Edits to a minibinder against an archaeal glutaredoxin family protein

The target is a glutaredoxin family protein from a Candidatus Bathyarchaeota archaeon.

Target sequence: METVIVDGTNTKNKVFLYTLSTCGWCKKLRELLSENSVRYEYMELDKATREDQLEAVEELKARKLPVAFPITVINDETVIQGFKKDELVGALGL

Starting binder: SYRMRIRRLVREIRKVAREKGESKEVEKMVKKFERKVNAAGKEEAMNLAASFEFYMGVKLGSDDVLRELQ

This is the structural model for those sequences.
Amino acid sequence: METVIVDGTNTKNKVFLYTLSTCGWCKKLRELLSENSVRYEYMELDKATREDQLEAVEELKARKLPVAFPITVINDETVIQGFKKDELVGALGL
Amino acid sequence: SYRMRIRRLVREIRKVAREKGESKEVEKMVKKFERKVNAAGKEEAMNLAASFEFYMGVKLGSDDVLRELQ
Repeated sequence: METVIVDGTNTKNKVFLYTLSTCGWCKKLRELLSENSVRYEYMELDKATREDQLEAVEELKARKLPVAFPITVINDETVIQGFKKDELVGALGL
Repeated sequence: SYRMRIRRLVREIRKVAREKGESKEVEKMVKKFERKVNAAGKEEAMNLAASFEFYMGVKLGSDDVLRELQ
């Protein structure tokens, strides 16, 4: 599984992103996190192996979430789908 | 235009679906996607399209679909 860690001084939350390299909202999300010095980890699903892609789609279907990106997972519990700036700011305490 | 790029994506998805014998299920998904895109502005439409491209590429096992918007 290929992921990227983007370091930052704000480590208050564990932040993981499911993204696509071709997705504009994914770029905006990463810009918001970097502007606030948030440490996060992300995966680009369009560049992942087929096995990882199938696993991701199956997980989203099991959670009854649309296959729609970006997806932000905070502390392994909170899921925010899409670029919802106000919701992200609130959940991360920015 | 972004609308033309999205039409091209849908055309490729339909083509691959016919080749793989999945036209009925895929057509339902395409129509739902098109309704969402028609109700969206440019930015949202392109994000919906990127996500739909990924999903359909995975579903149909086609790298050609995965690259259509690039």

Every structure here is modelled, and every verdict on binding is a prediction rather than a measurement.

1. Should E44Q/G61D be made, predicted binding deteriorates sharply from the starting design, our first baseline. Binder Glu44 originally rests against target Trp25, while binder Gly61 only grazes target Arg50. The variant cannot be placed reliably on the target, so there are no new contacts to show which edit is responsible.

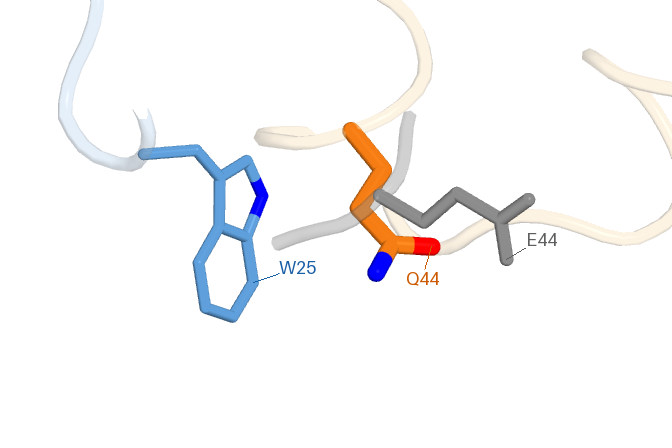
E44Q near target Trp25, with the old side chain in gray, the new one in orange and target residues in blue. These views use one predicted model apiece and draw its polar contacts as dashes; the text counts only contacts that most of the models share.

2. S51R/Y55F in the binder greatly weakens predicted binding. In the baseline, Ser51 lies against target Ala68 and hydrogen-bonds to the backbone of target Phe69, and binder Tyr55 covers target Val57 and Val67. No convincing complex forms after the edits. Arginine may be too long for the serine's spot, though the lost tyrosine hydroxyl could also matter.

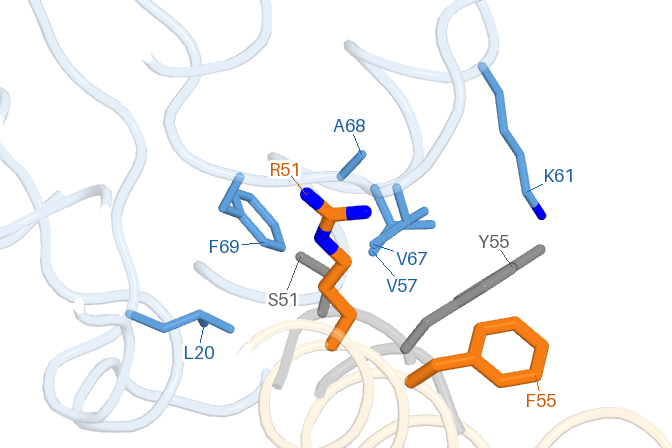
S51R/Y55F with target Leu20, Val57, Lys61, Val67, Ala68 and Phe69.

3. According to the prediction, E43Q/G57S binds about as well as the baseline, which stays. Binder Gln43 still touches target Trp25 but lacks the glutamate's salt bridge to target Lys28, and binder residue 57 remains marginal to target Arg50. Binder Glu44 also leaves target Trp25, and binder Gln70 leaves target Thr22. These contacts appear dispensable here.

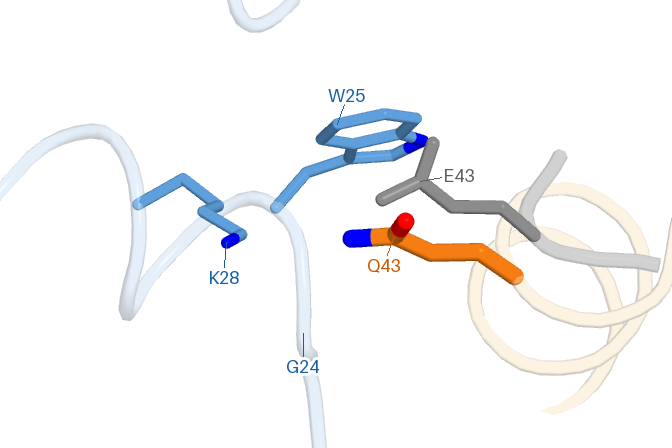
E43Q beside target Gly24, Trp25 and Lys28.

4. With F54V/G57E in place, the binder plausibly binds far worse, and the model finds no dependable pose. Binder Phe54 normally sits among target Leu20, Leu45, Asp46, Gln53, Val57, Val67 and Phe69. Valine probably underfills that largely hydrophobic pocket, but the new charge at binder position 57, near target Arg50, may contribute.

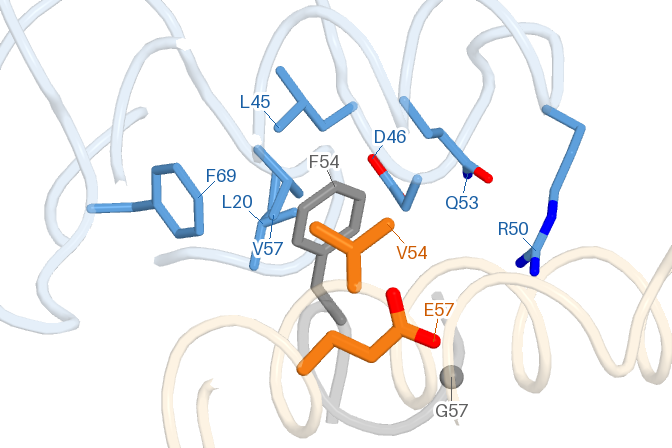
F54V/G57E with target Leu20, Leu45, Asp46, Arg50, Gln53, Val57 and Phe69.

5. As for K42E/K59E, the binder ends up with better predicted binding, and this becomes the baseline. Neither lysine had a lasting contact with the target. Glu42 still has none, but Glu59 forms a salt bridge with target Lys61, which now also touches binder Tyr55. Turning a like charge into a complementary one is the likely benefit, although the edits are not tested separately.

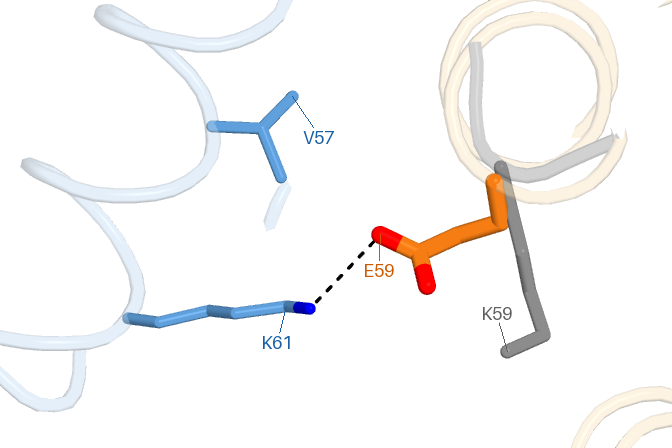
K59E beside target Val57 and Lys61.

6. Should S51D/G61Q be made, predicted binding continues essentially unaltered, and neither edit is kept. Binder Asp51 preserves the serine's contacts and also reaches target Val67, while binder Gln61 hardly meets the target. At target Arg50, a salt bridge from binder Asp63 appears and a hydrogen bond from the backbone of binder Val58 disappears. The gains and the loss may cancel.

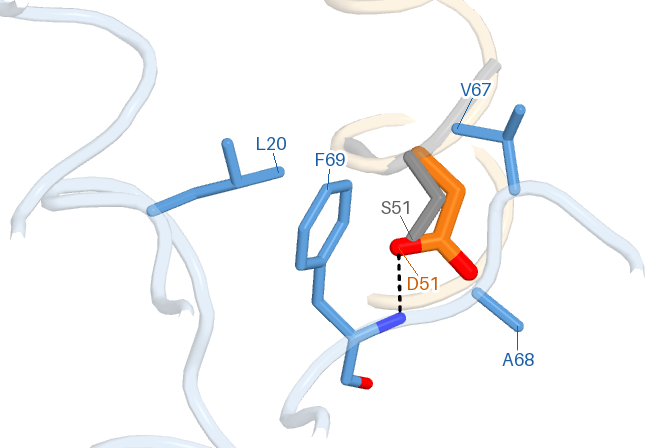
S51D with target Leu20, Val67, Ala68 and Phe69.

7. N47F/F54N in the binder weakens predicted binding drastically, leaving no trustworthy pose. Baseline Asn47 lies against target Trp25 and hydrogen-bonds to the backbone of target Gly24 and Trp25, bonds a phenylalanine side chain cannot make. Meanwhile, a small polar group replaces the ring that fills the target's pocket. Either change could be enough.

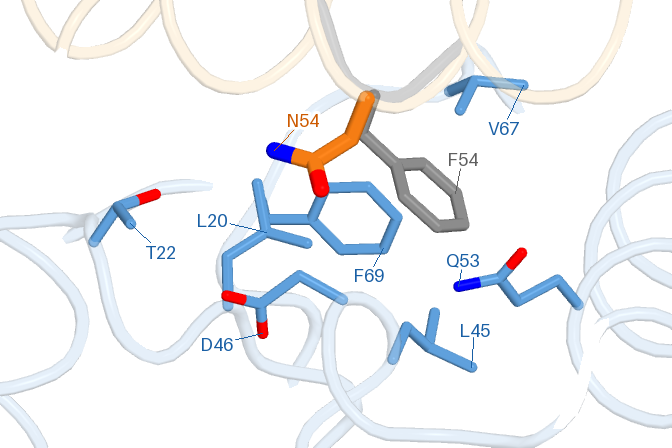
F54N, overlaid on the baseline's pose, with target Leu20, Thr22, Leu45, Asp46, Gln53, Val67 and Phe69.

8. The prediction has E12K/S51D binding better than the baseline, so both edits carry forward. Binder position 12 makes no steady target contact with either residue. Asp51 again adds target Val67 while holding target Ala68 and the Phe69 backbone, and binder Gln70 gains a hydrogen bond to target Asp46. Unlike in design 6, the Val58 bond to target Arg50 survives, which may explain the difference.

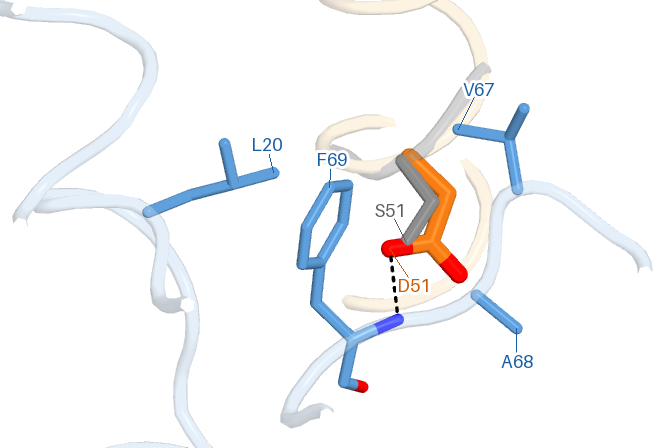
S51D beside target Leu20, Val67, Ala68 and Phe69.

9. With N47W/L69R in place, much poorer binding is expected, and the model cannot settle on a complex. Binder Leu69 only brushes target Thr22 beforehand, whereas binder Asn47 bonds to the target backbone at Gly24 and Trp25. As in design 7, a bulky aromatic at 47 is suspect, but again it comes with another edit.

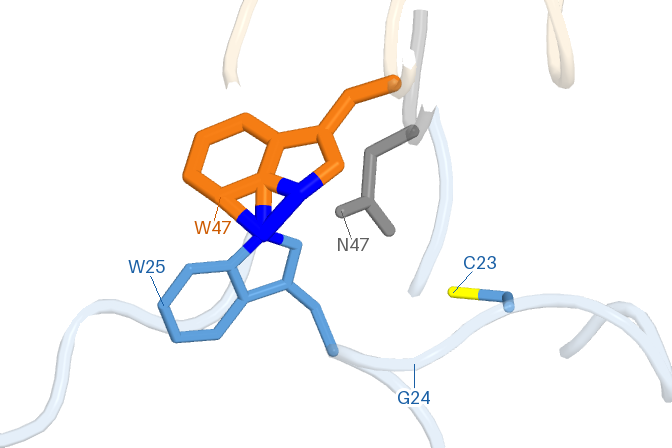
N47W near target Cys23, Gly24 and Trp25.

10. As for D51V, the binder ends up far worse in predicted binding. Val51 touches target Val67 and Phe69 but loses Ala68 and the hydrogen bond to the Phe69 backbone. Binder Ala50 picks up target Thr22 and Cys23, while binder Phe54 loses target Val67. This single edit suggests that greasy contact cannot replace the backbone bond that serine and aspartate both make.

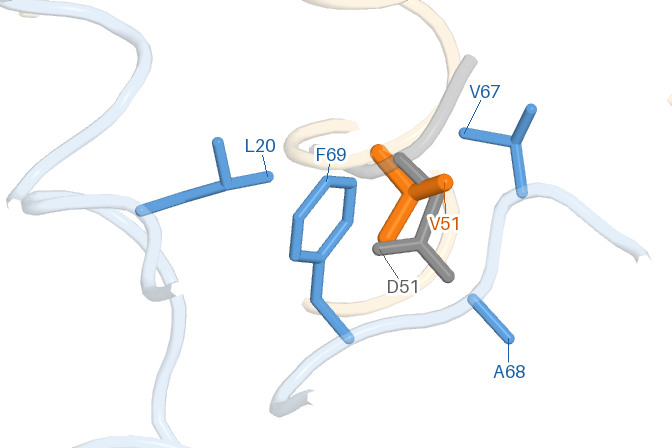
D51V with target Leu20, Val67, Ala68 and Phe69.

11. Should E44D/F54G be made, predicted recognition deteriorates badly, with no credible binding pose. Aspartate shortens the binder side chain resting on target Trp25. Glycine removes the pocket-filling ring altogether and tends to destabilize helices. Since the Glu44 contact vanishes harmlessly in design 3, losing Phe54 is the likelier cause.

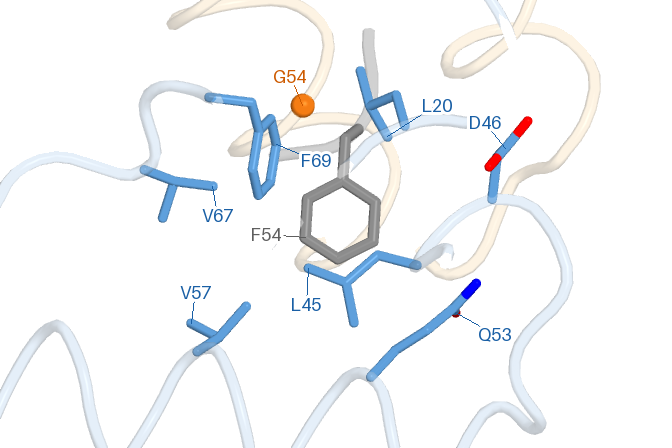
F54G among target Leu20, Leu45, Asp46, Gln53, Val57, Val67 and Phe69.

12. Y55I in the binder greatly weakens predicted binding all by itself. Baseline Tyr55 spans target Val57, Lys61 and Val67, and the isoleucine variant has no reliable placement. Hydrophobicity alone is evidently insufficient. The tyrosine's reach and flat face probably matter, and its hydroxyl may too, given design 2.

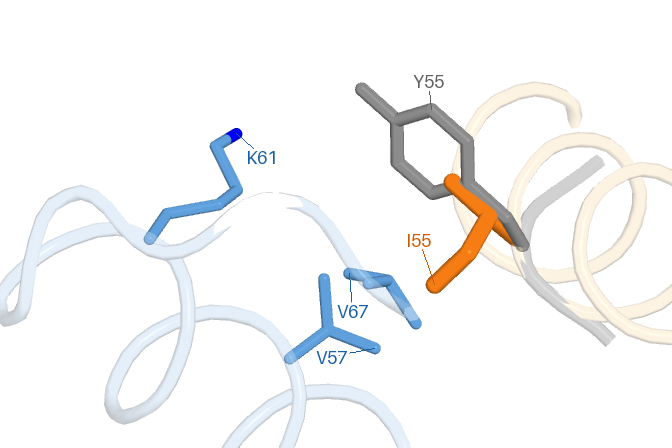
Y55I beside target Val57, Lys61 and Val67.

13. According to the prediction, E53A binds better than the baseline and takes its place. Binder Glu53 merely skims target Thr22, and Ala53 has no steady contact at all. However, binder Ala50 and Leu69 now both settle against Thr22. Trimming an unpaired charged side chain may let these neighbors approach, and alanine also suits a helix.

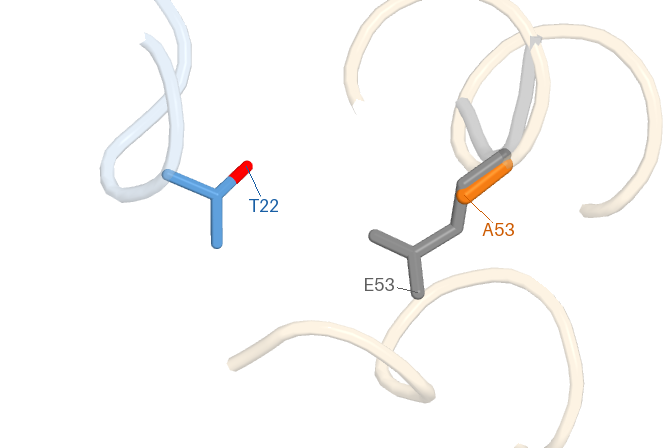
E53A near target Thr22.

14. With A50Y/Y55T in place, the binder plausibly binds much worse. Tyr50 adds target Cys23 to the alanine's Thr22 contact, but Thr55 gives up target Val57 and Lys61 and scarcely reaches Val67. Binder Asn47 loses its bond to the target Trp25 backbone, binder Asp51 loses target Val67, and binder Leu69 loses target Thr22. Removing Tyr55 could suffice, as in design 12, so Tyr50 cannot be judged separately.

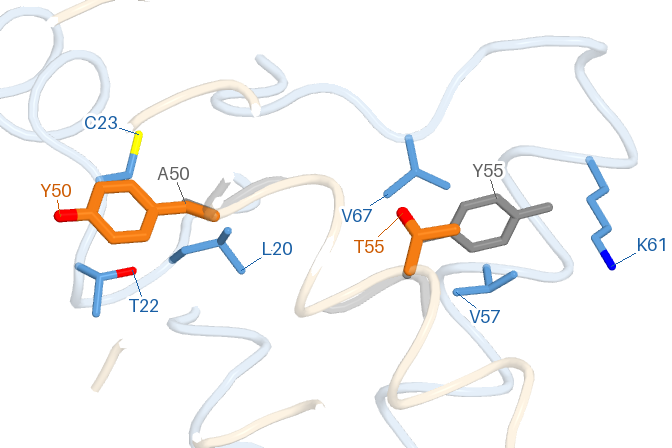
A50Y/Y55T with target Leu20, Thr22, Cys23, Val57, Lys61 and Val67.

15. As for L66F/L69A, predicted binding ends up far worse. Binder residue 66 trades target Asp46 for Gln53, and Ala69 keeps only a faint contact with target Thr22. Further away, binder Glu44 leaves target Trp25, and binder Asn47 loses its bonds to the target backbone. The leucines may help seat the whole binder, though their roles are not separated.

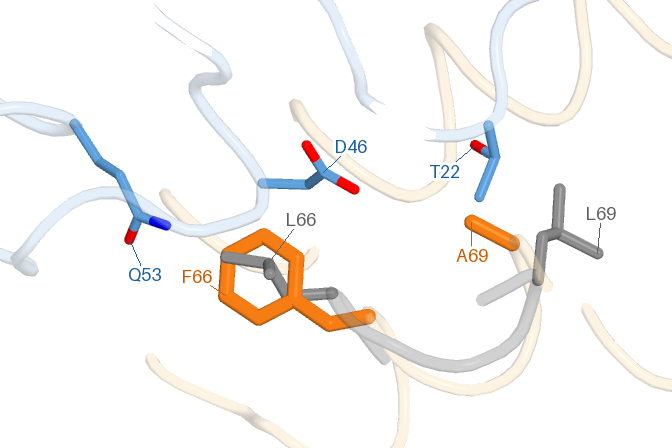
L66F/L69A with target Thr22, Asp46 and Gln53.

16. Should D51S be made, predicted binding deteriorates, though less than with valine. Binder Ser51 keeps the hydrogen bond to the target Phe69 backbone but no longer lies against target Val67 or Ala68, and binder Leu69 slips off target Thr22. This reversion isolates a benefit of aspartate, which apparently combines the bond with a closer fit.

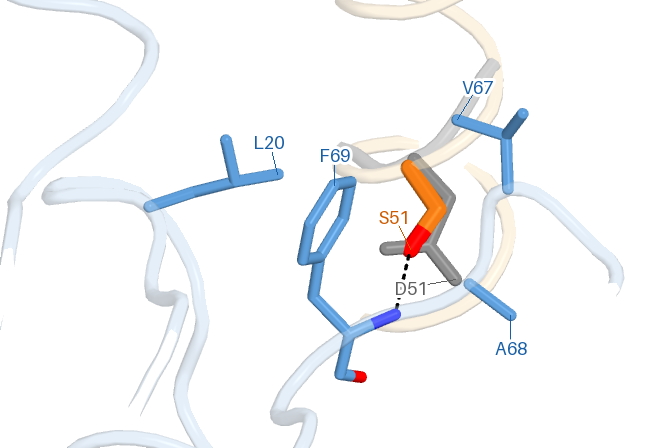
D51S beside target Leu20, Val67, Ala68 and Phe69.

The best overall is design 13, carrying E12K/K42E/S51D/E53A/K59E. It has a confidently modelled interface and is predicted to bind far better than the start.

Final binder: SYRMRIRRLVRKIRKVAREKGESKEVEKMVKKFERKVNAAGEEEAMNLAADFAFYMGVELGSDDVLRELQ

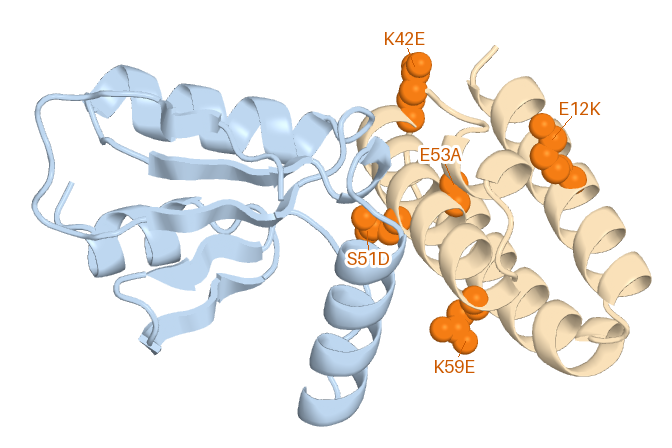
The final complex, with the target in pale blue, the binder in pale orange and side chains that differ from the start as orange spheres.

For this target, the predictions favor an interface carried mainly by the binder's third helix. Phe54 fills the pocket around target Leu20, Leu45 and Phe69, Tyr55 covers target Val57, Lys61 and Val67, and Val58 sits against target Gln53, Leu54 and Val57. Short polar side chains suit the exposed target backbone: Asn47 at Gly24 and Trp25, and Asp51, in preference to serine, at Phe69.

Around that core, the predictions favor alanine at binder position 53, probably an acid at 59 facing target Lys61, and keeping binder Leu66 and Leu69. The salt bridge to target Lys28 looks optional. They disfavor valine at binder position 51 and isoleucine at 55 and, on the weaker evidence of paired edits, smaller residues at 54, threonine at 55, arginine at 51 and bulky aromatics at 47.